A phenylalanine on one of the target's helices, next to a histidine and near a run of other nonpolar side chains, was the landmark of this site. The target was a C40 family peptidase from Blautia, possibly a single domain of it, and the binder was a 67-residue helical minibinder. All structures here were computed, and every effect on binding was a prediction rather than a measurement.

Target sequence: MDCSGFTQQIFGHFGYSLPRTSDAQAGSGVGISYSESRAGDIIVYPGHVAILTGDGGIVHASNSAPYPKGGIKYTANALYRNYIAIRRIVQ

Starting binder: PSREERAAVIVDLAEVMALAGGRNPSRARAYEAFQRRLSRIDPRNDLEEFAAVVREFKRLAERDAED

In silico complex, binder last:
Amino acid sequence: MDCSGFTQQIFGHFGYSLPRTSDAQAGSGVGISYSESRAGDIIVYPGHVAILTGDGGIVHASNSAPYPKGGIKYTANALYRNYIAIRRIVQ
Amino acid sequence: PSREERAAVIVDLAEVMALAGGRNPSRARAYEAFQRRLSRIDPRNDLEEFAAVVREFKRLAERDAED
């Protein structure tokens, strides 16, 4: 499961239809500044997307390697790379 | 349910998936059962029931991760 497929699956349970690619997800929902971001917002990086946990971290499907190297993981710092957008899907 | 309540359950679900999916293939059957239980609950209508199932599996997944 890749990064944008992971967000599709999670938000899909709640009836939110996100587009297939991370770049397209950068235009979904409502644009939010980092300082206004909250748990459950998505953060989009070049070629990648994650879910903000609200504690400064993210959960995301990381890298393309097969399990166990690839997979879904928590990263403690959402700003570990430059982001291009933060979007609020849950309204 | 409020936006905040829905967002909190979304984050809990994501965290359970990180705990279950990243480290322990011997838990694959339990994870599949968890996914099946969730698929029978619509959180738009039954957020509390959905959240309770998510919290149950979060506790299980956190227990396994402490190894």

Residues below are the binder's unless marked as the target's. In the starting model, helix 1 ran across the site, with Arg3 and Arg6 near the target's C-terminus and Met17 and Ala18 against target Ile72. The landmark, target Phe14, touched Val9, Ile10, Pro43, Arg44 and Phe50. Each trial modified the parent sequence, meaning the best design up to that point.

## Trial 1: positions 10, 23 and 50

The first variant combined Ile10 to Lys, Arg23 to Val and Phe50 to Lys. It was predicted to be a much weaker binder and was discarded. No reliable bound arrangement emerged. Ile10 had rested on target Ile10, Phe11 and Phe14, and Phe50 on target His13 and Phe14, whereas Arg23 had no consistent partner. Burying charges on that largely nonpolar surface was the likely problem.

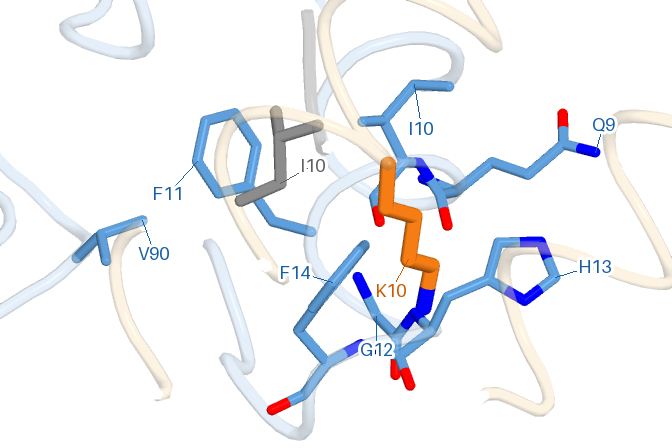
Ile10 to Lys, overlaid on the parent's pose near target Ile10, Phe11 and Phe14, with the old side chain gray, the new one orange and target residues blue. Only one of the repeated predictions is pictured each time, with dashes for its possible hydrogen bonds; the text goes by what most predictions agree on, which may be fewer bonds.

## Trial 2: positions 3, 13 and 15

Arg3 to Lys, Leu13 to Lys and Glu15 to Asp together severely compromised predicted affinity, so the parent stayed. The variant could not be placed with confidence. Positions 3 and 15 kept their charges, leaving position 13 as the main suspect: a leucine lying against target Ile10 had become a charged residue.

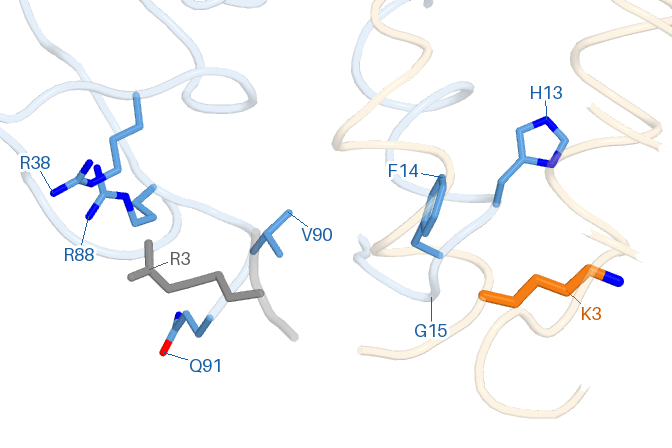
Arg3 to Lys, overlaid on the parent's pose near target Arg38, Arg88, Val90 and Gln91.

## Trial 3: positions 3, 21 and 43

With Arg3 to Pro, Gly21 to Ser and Pro43 to Ala, predicted engagement intensified, and all three were carried forward. Arg3 had sat near the like charges of target Arg38 and Arg88. Proline, which suits the start of a helix, removed that charge while still touching target Val90 and Gln91. Ser21 gained a hydrogen bond to the backbone of target Ile72. Ala43, having the amide hydrogen that proline lacks, formed a backbone hydrogen bond with target His13. Any of these could have contributed.

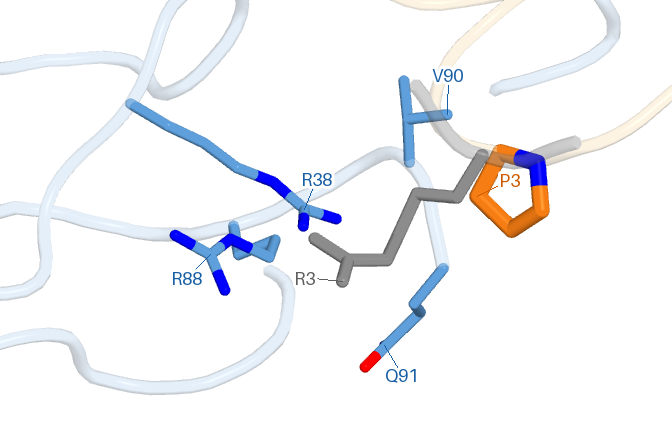
Arg3 to Pro, with target Arg38, Arg88, Val90 and Gln91.

## Trial 4: positions 7 and 22

For this binder, Ala7 to Val with Gly22 to Lys was computed to be about neutral, and neither was kept. Valine settled against target Ala39 and Val90, which alanine had only brushed, while position 22 still just grazed target Pro68. Losses nearby, including the salt bridge from Glu4 to target Arg38, may have offset the added packing.

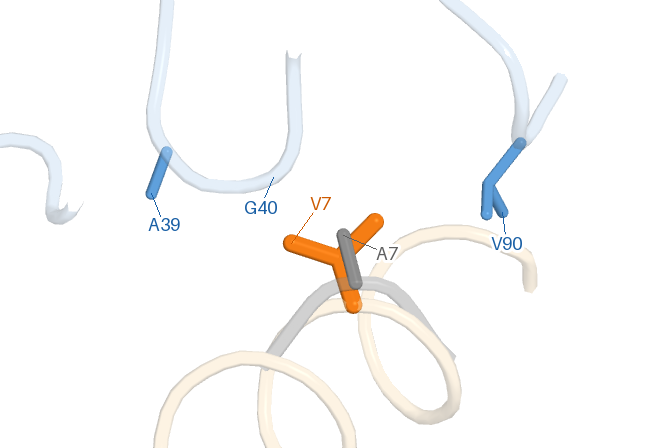
Ala7 to Val, with target Ala39, Gly40 and Val90.

## Trial 5: positions 6, 43 and 44

Arg6 to Ala, Ala43 to Phe and Arg44 to Glu gave a far weaker predicted binder, which was set aside. Arg6 had hydrogen-bonded to target Tyr16 and the backbone of target Gln91, and alanine could do neither. Phe43 still touched target Phe14 but lost the backbone bond to target His13. Glu44 gave up arginine's packing on target Phe14 and Gly15. The damage could have come from all three.

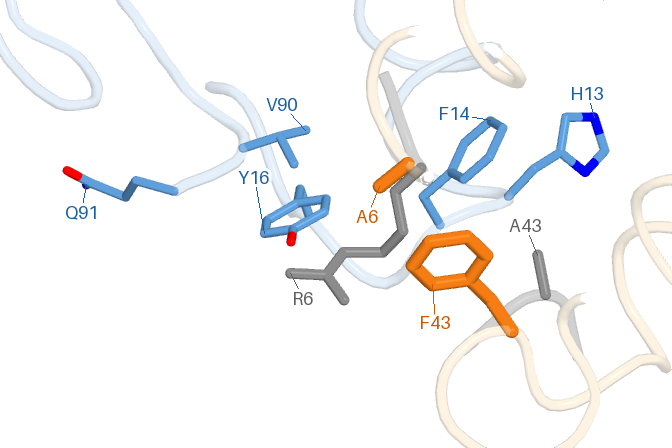
Arg6 to Ala and Ala43 to Phe, with target His13, Phe14, Tyr16 and Gln91.

## Trial 6: positions 15 and 18

Glu15 to Arg with Ala18 to Gly reduced predicted affinity, and the parent was retained. Arg15 kept the contact with target Thr53 and added a salt bridge to target Asp55. Glycine, however, lost alanine's packing on target Ile72 and Lys73, and it tends to loosen helices. Those costs probably outweighed the new charge pair.

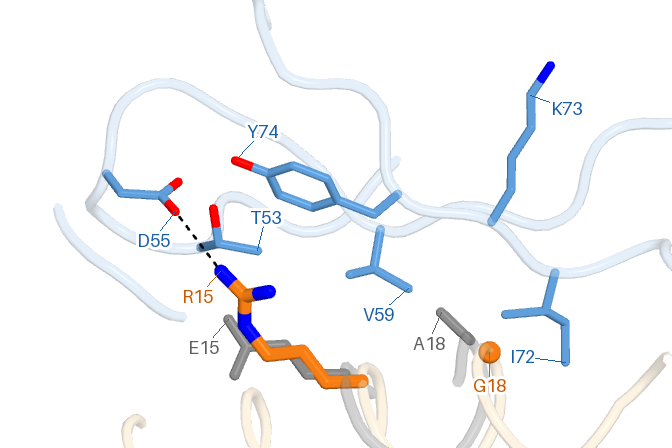
Glu15 to Arg and Ala18 to Gly, with target Thr53, Asp55, Ile72 and Lys73.

## Trial 7: positions 14, 28 and 38

After Ala14 to Gln, Ala28 to Glu and Leu38 to Phe, modelled engagement faded sharply, and the variant was dropped. It had no dependable position on the target. Ala28 and Leu38 had made little or no contact, but Ala14 had faced target Val59 directly. A longer, polar glutamine plausibly did not fit there.

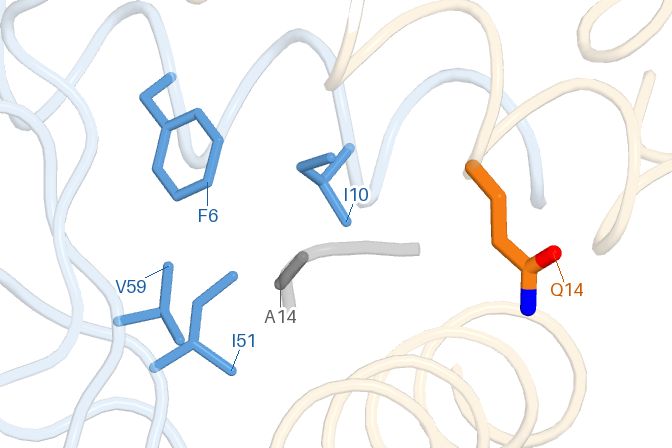
Ala14 to Gln, overlaid on the parent's pose near target Phe6, Ile10, Ile51 and Val59.

## Trial 8: positions 28 and 50

Ala28 to Ile with Phe50 to Arg greatly hindered predicted binding, so both were rejected. Ile28 gained a contact with target Pro68, and Arg50 touched target Phe14 and hydrogen-bonded to the backbone of target His13. Meanwhile, Ile10 lost target Ile10 and Arg44 lost target Phe14. As with lysine in trial 1, a charged chain seemed a poor substitute for the aromatic ring.

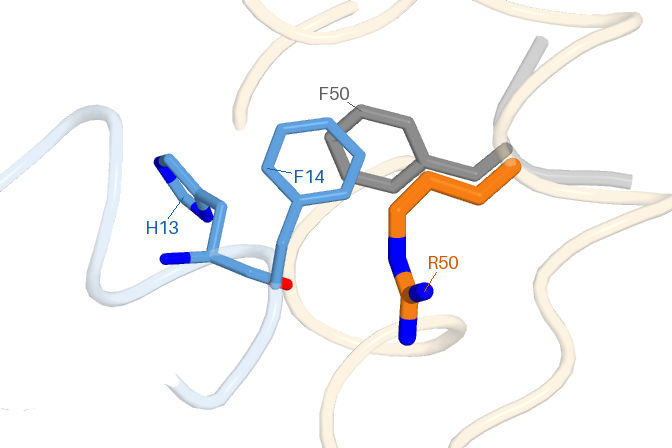
Phe50 to Arg, with target His13 and Phe14.

## Trial 9: positions 6, 23 and 47

The variant carrying Arg6 to Ile, Arg23 to Asp and Leu47 to Phe was the stronger predicted binder and became the parent sequence. Ile6 traded arginine's hydrogen bonds for packing on target Phe14 and Val90, and Phe47 put an aromatic ring where leucine had touched target Phe14. Asp23 reached target Lys69, while Ser21 and Gly22 formed hydrogen bonds with the backbone of target Pro68. Arg6's polar contacts thus appeared dispensable, given a suitable nonpolar replacement.

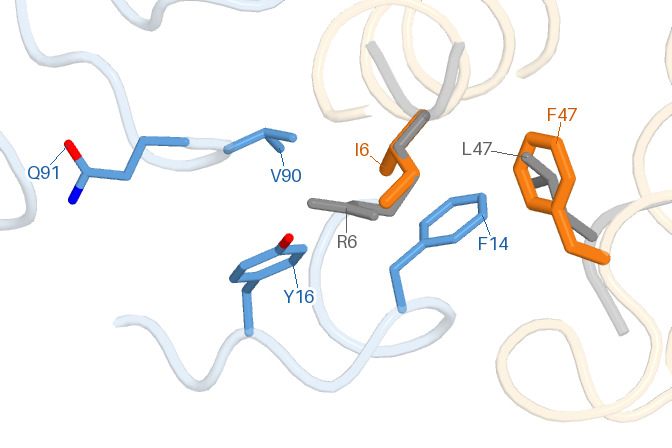
Arg6 to Ile and Leu47 to Phe, with target Phe14, Tyr16, Val90 and Gln91.

## Trial 10: positions 7 and 9

Ala7 to Asn with Val9 to Ile left predicted affinity essentially intact, and the parent was unchanged. Asn7 packed against target Gly40 and Val90 and hydrogen-bonded to the latter's backbone, while Ile9 touched target Phe14 as valine had. Again, extra contact at position 7 brought no evident benefit.

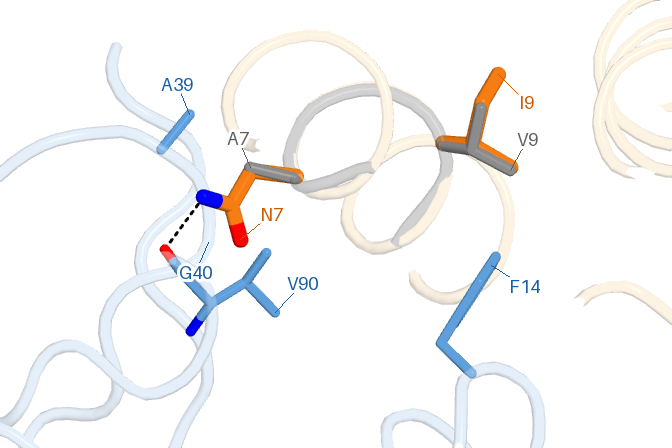
Ala7 to Asn and Val9 to Ile, with target Phe14, Gly40 and Val90.

## Trial 11: positions 6, 14 and 23

With Ile6 to Ser, Ala14 to Met and Asp23 to Leu, computed engagement fell steeply, and none was adopted. Ser6 lost target Val90, and Leu23 lost target Lys69. Met14 reached beyond target Val59 to target Ile51 and Thr53, but Ile10 and Val11, respectively, lost those same partners. The bulkier side chain may have displaced its neighbors.

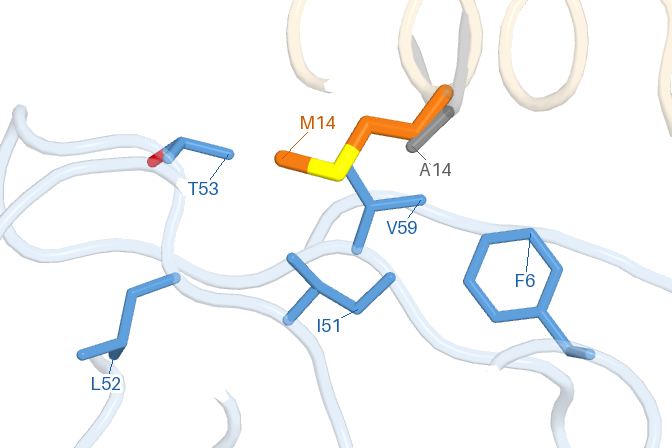
Ala14 to Met, with target Ile51, Thr53 and Val59.

## Trial 12: positions 30 and 38

Ala30 to Leu with Leu38 to Ile helped predicted binding, and both entered the parent sequence. The contacts did little to explain this. Position 30 had no consistent target partner before or after, and Ile38 only grazed target His13. Leu13 gained that histidine as a partner, while Ile10 lost target Ile51.

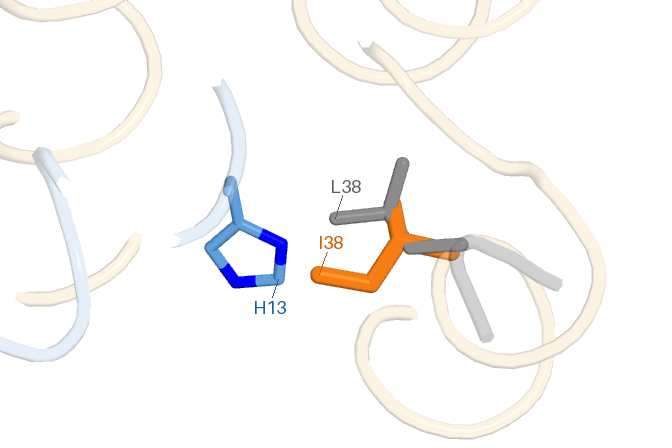
Leu38 to Ile, with target His13.

## Trial 13: positions 13, 27 and 47

Leu13 to Lys, Arg27 to His and Phe47 to Leu produced a much weaker predicted binder, which went no further. Lys13 kept target Ile10 but lost target His13. Leu47 still touched target Phe14, although Ile6 no longer did, and position 27 stayed out of contact. Since leucine at 47 had served in earlier parents, suspicion again fell on the charge at 13.

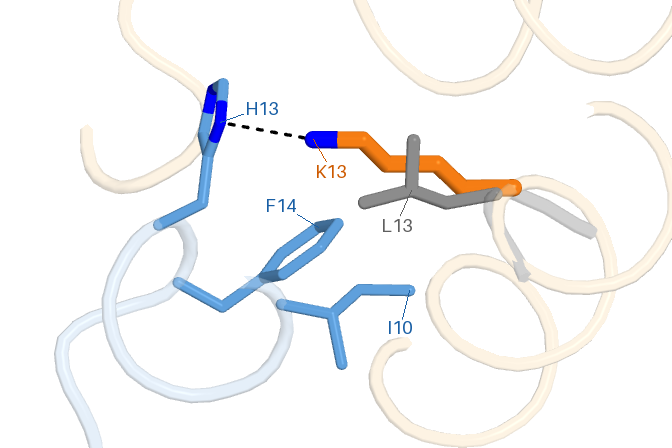
Leu13 to Lys, with target Ile10, His13 and Phe14.

## Trial 14: positions 6 and 14

Ile6 to Met with Ala14 to Gly compromised predicted affinity, and the parent stood. Met6 preserved the packing on target Phe14 and Val90 and added target Tyr16. Gly14 merely skimmed target Val59 and its surroundings, making the missing methyl group the likelier cause. Together with the glutamine and methionine variants, this suggested a space sized for alanine.

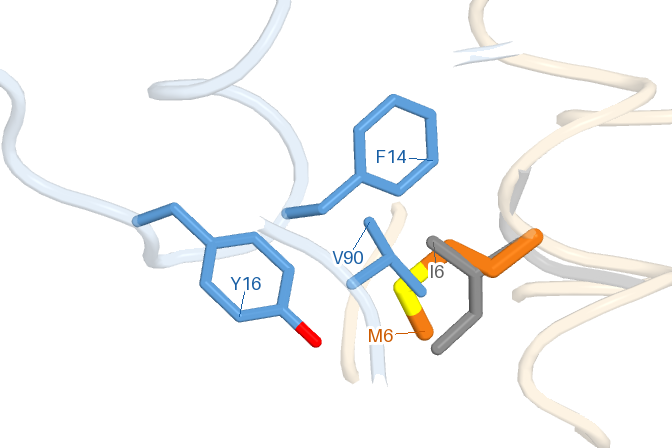
Ile6 to Met, with target Phe14, Tyr16 and Val90.

## Trial 15: positions 7, 23 and 44

With Ala7 to Gly, Asp23 to Asn and Arg44 to Phe, predicted engagement faded, and the variant was not kept. Positions 7 and 23 had only slight contacts before and after. Phe44 hardly reached target Phe14 and lost target Gly15, both of which arginine had lain against. That loss, or a glycine loosening helix 1, may have been responsible.

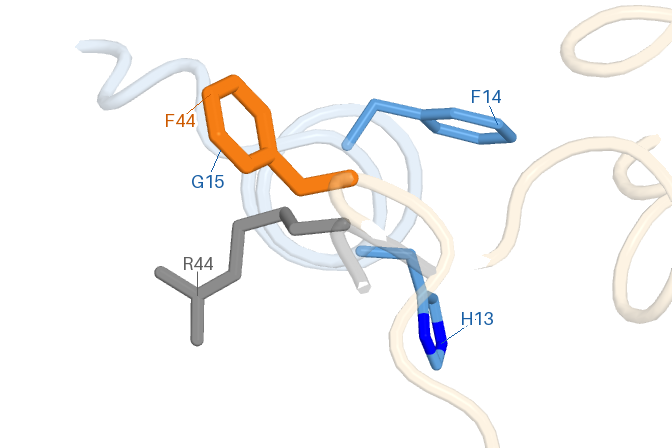
Arg44 to Phe, with target His13, Phe14 and Gly15.

## Trial 16: positions 13, 18 and 20

Leu13 to Ile, Ala18 to Leu and Ala20 to Leu helped predicted binding and were carried forward. Ile13 kept target Ile10 and exchanged target His13 for target Phe14. Leu18 extended alanine's contacts with target Ile72 and Lys73 to target Val59 and Tyr74, while Leu20 found no consistent partner. The broader nonpolar packing probably outweighed the loss of Ser21's hydrogen bond to target Ile72.

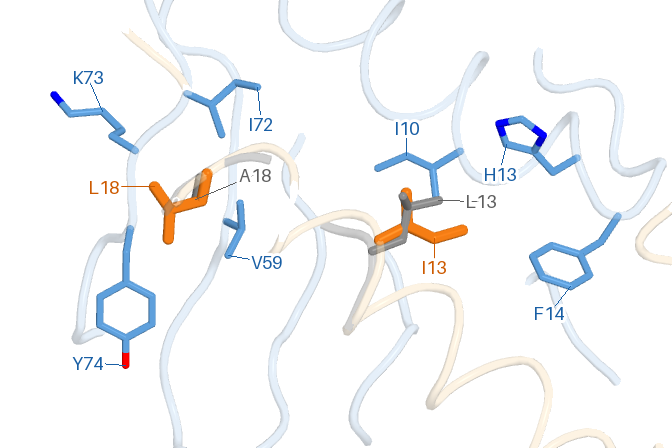
Ala18 to Leu and Leu13 to Ile, with target Ile10, Phe14, Val59, Ile72, Lys73 and Tyr74.

## What the predictions favored

The best design came from trial 16 and included the replacements from trials 3, 9 and 12. It had a confidently modelled interface and was predicted to bind far better than the starting binder.

Final binder: PSPEEIAAVIVDIAEVMLLLSGDNPSRARLYEAFQRRISRIDARNDFEEFAAVVREFKRLAERDAED

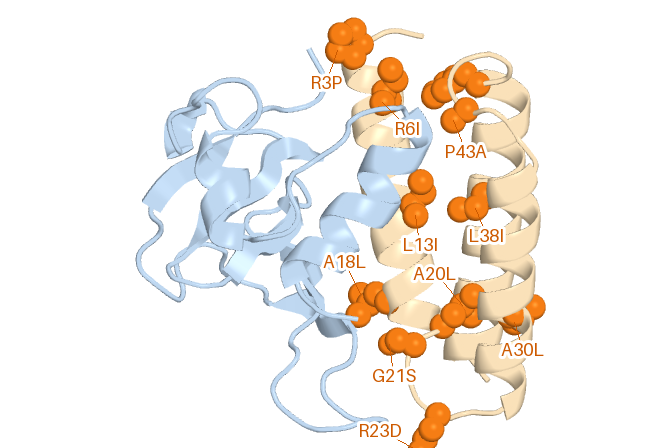
The final complex, with the target pale blue, the binder pale orange and side chains that differ from the start as orange spheres.

Replacements always came in groups, so preferences at single positions remained inferences. The predictions favored a largely nonpolar enclosure for target Phe14: aliphatic side chains at 6, 9, 10 and 13, phenylalanines at 47 and 50, and Ala43 and Arg44 in the loop. Further along helix 1, they favored alanine at 14, against target Phe6 and Val59, followed by the larger Met17 and Leu18 around target Ile72. Uncharged proline suited position 3, near the target's arginines, and position 7 tolerated valine or asparagine.

The predictions argued against positive charge at 10, 13 or 50, very small side chains at 6, bulk at 14, and glycine at 14 or 18. A new hydrogen bond or salt bridge did not rescue variants that gave up close nonpolar packing.